Nanobody design against a Collimonas response regulator receiver domain

The target is a response regulator receiver domain-containing protein from Collimonas.

Target sequence: MNTIAELSILIVEDHPLQQKLLAEQLHRWGCHSVVVANDGVEAIEVMARLPVDVVFCDINMPNMNGSRFAVRQAELARNAGQALPMLVWMSSDERKVLDLHIMLAREAGFPHVCAYSKPPTASTVLQILRNVLLFKEGRVV

Starting nanobody, numbered sequentially along the chain: QVQLQESGGGLVQPGGSLRLSCAASGSITSFLDMGWYRQPPGKQREWVATIFREGVTNYADSVKGRFAISRDNAKNTVYLQMNDLKPEDTAVYYCNAIKGGEDSWGQGTQVTVSS

Predicted complex (target, then binder):
Amino acid sequence: MNTIAELSILIVEDHPLQQKLLAEQLHRWGCHSVVVANDGVEAIEVMARLPVDVVFCDINMPNMNGSRFAVRQAELARNAGQALPMLVWMSSDERKVLDLHIMLAREAGFPHVCAYSKPPTASTVLQILRNVLLFKEGRVV
Amino acid sequence: QVQLQESGGGLVQPGGSLRLSCAASGSITSFLDMGWYRQPPGKQREWVATIFREGVTNYADSVKGRFAISRDNAKNTVYLQMNDLKPEDTAVYYCNAIKGGEDSWGQGTQVTVSS
């Protein structure tokens, strides 16, 4: 996939308003394939049936927190021989907490992880999408 | 637990078409996804197609370009349009829905493509 419009995107977020706001920003940048999961369990089910280029994930989720989702998904991808997407943490937490979650997801096997404060600005979302394209082209972001 | 009922199976010649329907007893917009699986004679059940509640679709490689999944939210129904049918498409076709980590399955409908 070589354009923003062709990216396959998963949003993992339990708050309906937050889901809608991010999905609308993605659609305004031209993304067509946007799926929403309400928690880590749903996210795993989506990724089993849909190749995903980037996951926007809330760290603090009911049922399965972000770090447990990342560990479990990395195990499943390894066992199935599937590539992992870029992972974007979204949180209101302090940078030190975000950095810890970045480190944990990378240790679990995600090749590219970043974090941004909720809610991300429209320009931040665009920058993330451009980084996803670079990642897919084999360039480090 | 949601009830799912498939219909539209039957006997068809190679190259022919069928449209399967799956009616749900509740609102299909509340599911994570709905989809179709099939079990060929003497084989394990295999995934065919999925439609997510946002309308995004995905297909098994063996059916891409020939099958199309769609839905009608007002009728709480998911469809599988099967074109250019081949003998290897012969199977019992099952509708599936996922909500909250829970699978719901229909009873299945037989599709037979005669050689």

Binding has not been measured, and every structure and outcome here is a computer prediction.

1. R53->Y + E54->I is predicted to weaken binding greatly. In the starting CDR2, R53 forms a salt bridge with target E42, both residues hydrogen-bond to the backbone of target V36, and E54 lies against target V35 and V36. The variant has no reliable placement. Tyrosine cannot keep the salt bridge, but either edit could be responsible, and the starting design remains the parent sequence.

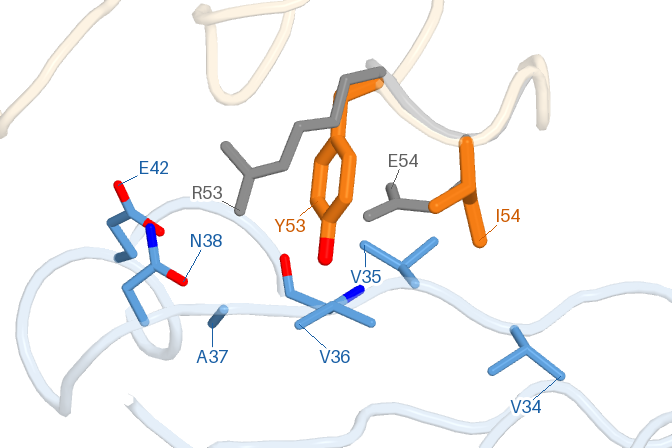
R53->Y + E54->I overlaid on the parent pose, with old side chains in gray, new ones in orange and target residues, including V35, V36 and E42, in blue. These views use one predicted model apiece and draw its polar contacts as dashes; the discussion ignores those that don't recur across predictions.

2. V56->A comes out far behind in the prediction. This CDR2 valine rests against target S33, V35 and L50, a mostly nonpolar patch. Alanine lacks two of its methyl groups and probably leaves the patch poorly covered, though the modelled complex is too uncertain to show this.

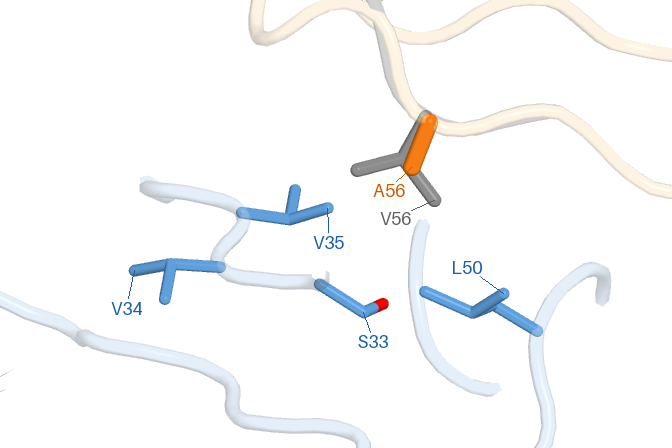
V56->A overlaid on the parent pose, near target S33, V35 and L50.

3. With F52->Y + G101->R, the nanobody is predicted to bind worse. F52 in CDR2 nestles among target V35, V46, R49 and L50, while G101 in CDR3 only grazes target V41 and E45. No dependable pose emerges. A hydroxyl may be unwelcome in that greasy site, or arginine may crowd the target helix; this trial cannot separate the two.

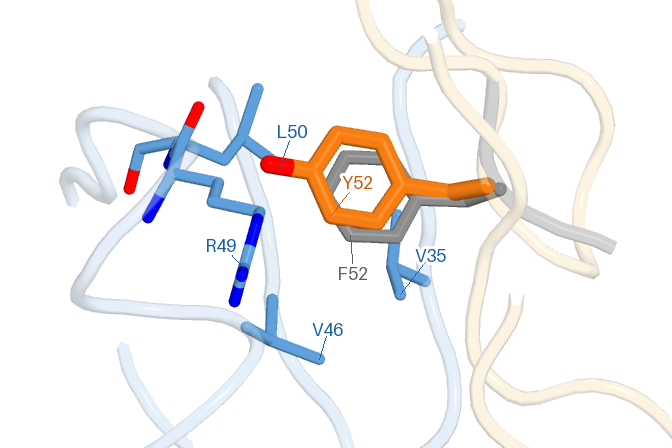
F52->Y overlaid on the parent pose, among target V35, V46, R49 and L50.

4. D33->W is expected to help, and it enters the parent sequence. The CDR1 aspartate hardly reaches target R49, whereas tryptophan lies against it. Binder W47 also gains contact with R49, and binder I98 with target E45. Aspartate looks like a natural partner for arginine, but a broad aromatic ring that meets the side chain seems more useful than an opposite charge that scarcely does.

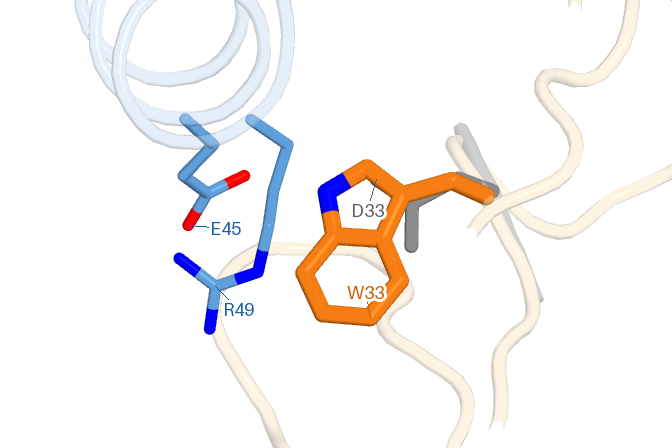
D33->W beside target E45 and R49.

5. K99->R leaves predicted binding about the same and is not kept. Neither side chain holds a consistent contact with the target from this CDR3 position, so exchanging one positive residue for another apparently has little to act on.

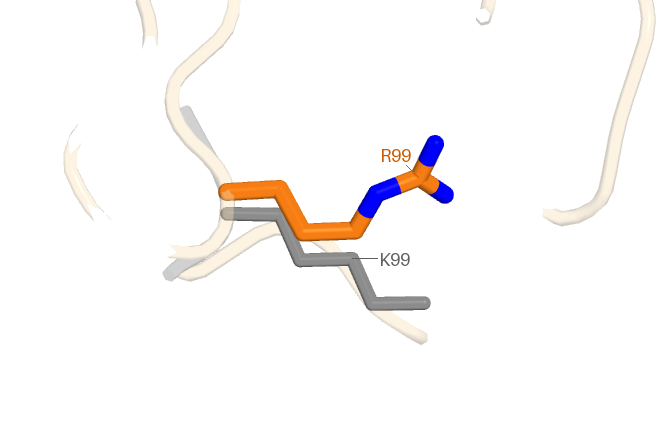
K99->R, with no target residue close enough to draw.

6. I98->G + K99->R comes out far ahead in the prediction and becomes the parent sequence. Glycine gives up the contact between I98 and target E45, and R99 only brushes target E42 and E45. The gains lie elsewhere: binder W33 and the backbone of binder G100 now hydrogen-bond to E45, and binder N58 settles against target L50. In exchange, binder L32 leaves E45, and framework residues Y37 and W47 let go of target R49. Since K99->R alone changes little, the glycine appears necessary, either by itself or together with arginine. It may let CDR3 bend so that its backbone faces E45.

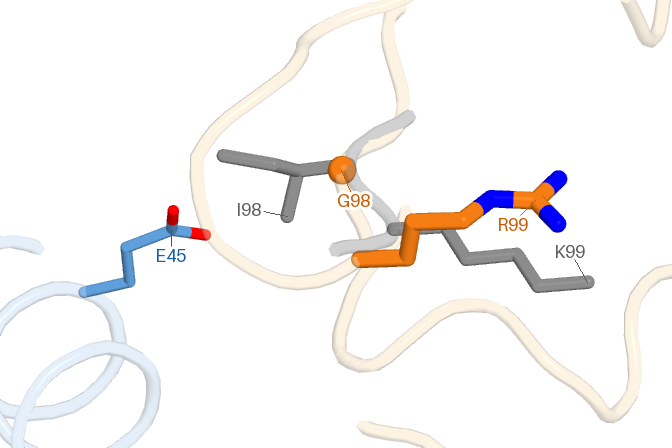
I98->G + K99->R near target E45.

7. E54->S is expected to hurt badly. The glutamate lies along target V35 and V36 and hydrogen-bonds to the V36 backbone. Serine bonds to the backbone of target V34 instead, and neighbouring binder R53 loses its own bond to V36. The shorter side chain seems to shift how CDR2 meets this strand, at a cost that the new bond does not repay.

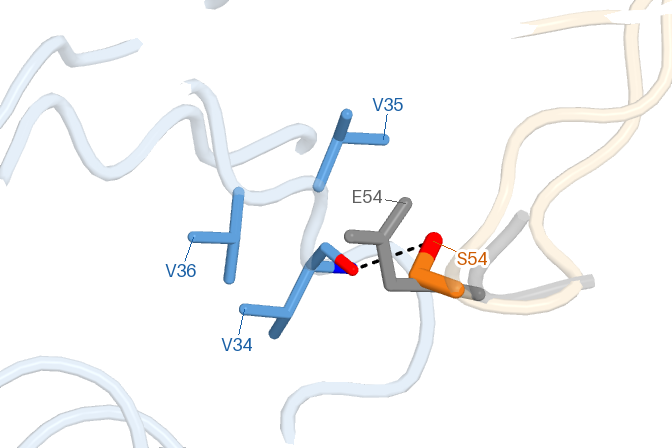
E54->S alongside target V34, V35 and V36.

8. The prediction puts L32->F far behind the parent sequence. In CDR1, leucine touches target E42 and V46. Phenylalanine keeps both and adds target A37, but binder R53 again loses its hydrogen bond to the target V36 backbone. The larger ring may nudge CDR2 off the strand, which would explain why extra contact brings no benefit.

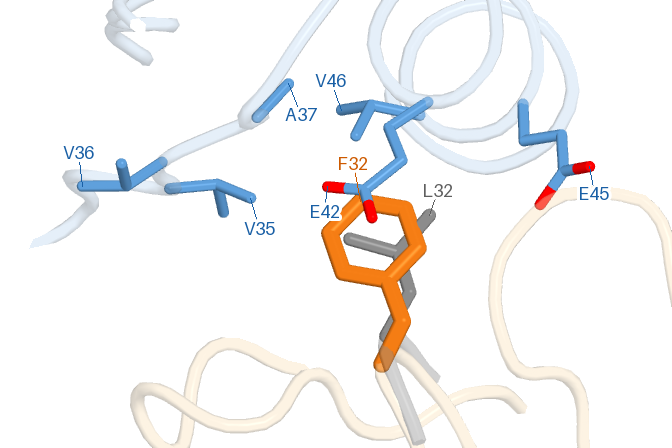
L32->F with target V36, A37, E42 and V46.

9. W33->E is predicted to weaken binding sharply. Tryptophan does two jobs in the parent sequence, hydrogen-bonding to target E45 and resting on target R49. With glutamate, the nanobody cannot be positioned with any certainty. Although an acid could in principle pair with R49, it removes the aromatic surface and probably repels E45.

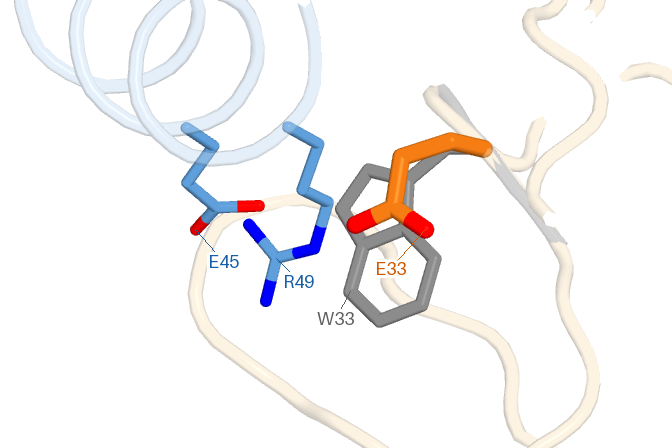
W33->E overlaid on the parent pose, beside target E45 and R49.

10. The G98->Y + R99->H variant is predicted to bind much worse. G98 has no lasting target contact and R99 only skims target E42 and E45, so direct contacts do not explain the loss, and the variant's pose is unreliable. A bulky residue at 98 might undo the CDR3 shape that glycine permits, but histidine could also contribute.

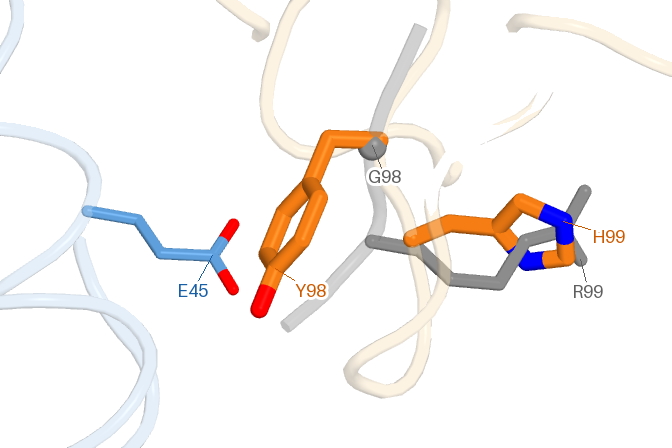
G98->Y + R99->H overlaid on the parent pose, near target E45.

11. W33->I + F52->W falls far behind in the prediction. Isoleucine cannot supply the hydrogen bond from W33 to target E45 and offers no ring to target R49. Tryptophan may be too large for the space that F52 fills among target V35, V46, R49 and L50. Without a trustworthy pose, both explanations stay open.

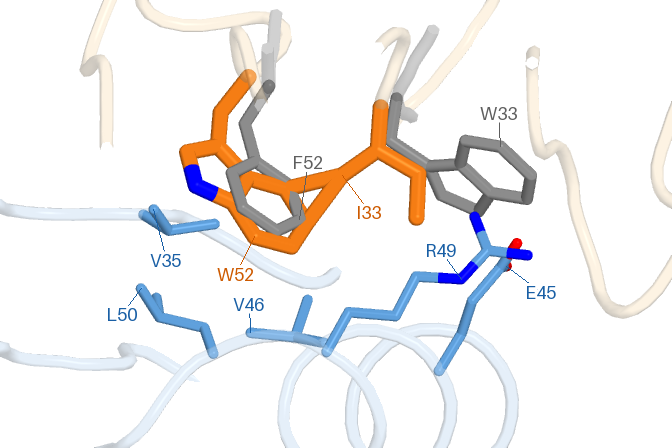
W33->I + F52->W with target V35, E45, V46, R49 and L50.

12. Together, N58->D + R99->I are expected to hurt a great deal. N58 in CDR2 hydrogen-bonds to the backbone of target R49 and leans on target L50, while R99 sits lightly against target E42 and E45. The variant finds no convincing pose. Aspartate lacks asparagine's hydrogen-bond donor, and isoleucine removes a positive charge near acidic residues, so either could matter.

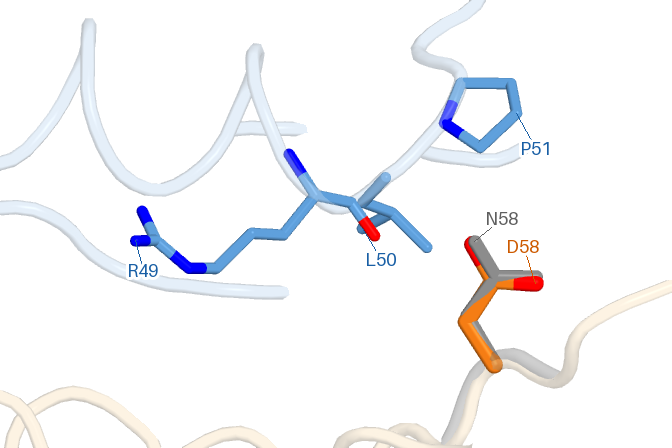
N58->D overlaid on the parent pose, near target R49, L50 and P51.

13. R53->K is predicted to strengthen binding and is carried forward. Lysine keeps the hydrogen bond to the target V36 backbone but gives up the salt bridge with target E42. Binder R99 now lies against E42 and takes over that bridge. Binder D103 is also no longer close to the like-charged target E45, although binder E54 loses its packing against V36. The benefit plausibly comes from a better arrangement of charges around the target helix.

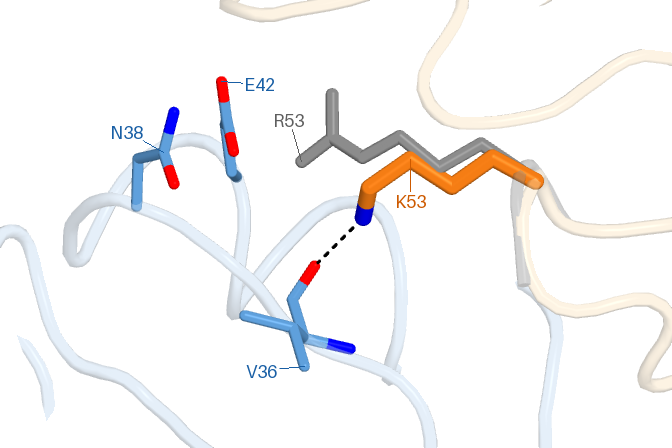
R53->K with target V36, N38 and E42.

14. With T50->E, the design is predicted to bind far worse. The small CDR2 threonine sits against target R49, so glutamate might seem to offer a salt bridge, yet no well-defined complex results. There may be too little room for a longer side chain, or too high a cost in stripping water from its charge.

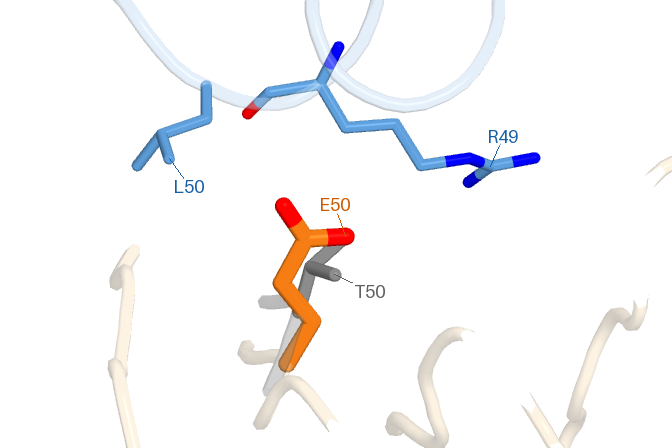
T50->E overlaid on the parent pose, beside target R49 and L50.

15. N58->D on its own comes out far behind in the prediction. Asparagine touches target L50 and probably donates its hydrogen bond to the backbone carbonyl of target R49. Aspartate has nearly the same shape but would face that oxygen with a negative charge. The pose is too uncertain to confirm this, though the result suggests that this edit could account for the loss in trial 12.

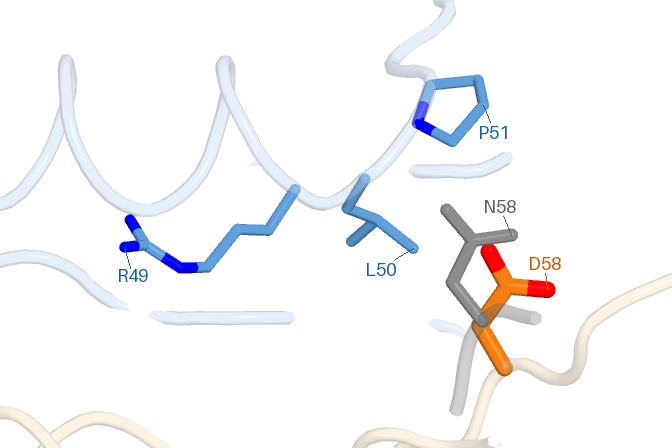
N58->D overlaid on the parent pose, with target R49, L50 and P51.

The best design overall is the one from trial 13, carrying D33->W + R53->K + I98->G + K99->R. It is predicted to bind far better than the starting nanobody, and its interface is modelled with confidence.

Final sequence: QVQLQESGGGLVQPGGSLRLSCAASGSITSFLWMGWYRQPPGKQREWVATIFKEGVTNYADSVKGRFAISRDNAKNTVYLQMNDLKPEDTAVYYCNAGRGGEDSWGQGTQVTVSS

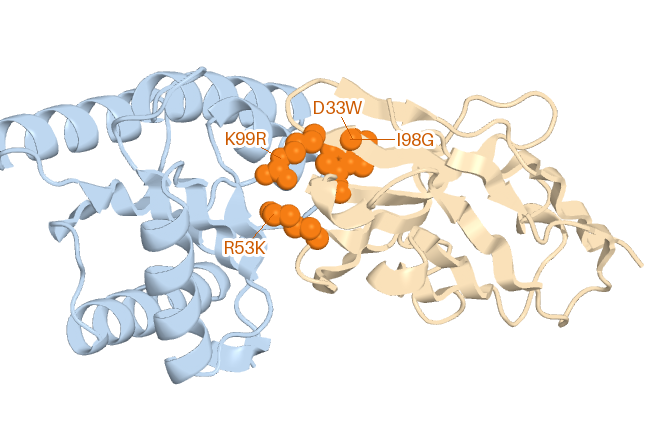
The whole final complex, with the target in pale blue, the binder in pale orange and side chains that differ from the start as orange spheres.

The predictions favor a binder that covers the nonpolar patch of target V35, V46 and L50 with closely fitted side chains, here L32, F52 and V56. Around that patch they favor hydrogen bonds to the target backbone, from binder K53 and E54 to V36 and from binder N58 to R49. The side chain of target R49 is best served by neutral neighbours, the aromatic W33 and the compact T50.

On the acidic part of the target helix, the favored design pairs E42 with binder R99 and gives E45 hydrogen bonds from binder W33 and the backbone of G100 and G101. Glycine at binder position 98 appears to make this possible without a steady contact of its own.

The predictions argue against acidic residues at binder positions 33, 50 and 58, however inviting target R49 looks, and against shrinking V56 to alanine, shortening E54 to serine or enlarging L32 to phenylalanine. Larger aromatics at 52 and tyrosine at 53 or 98 also look risky, though each appears only alongside a second edit.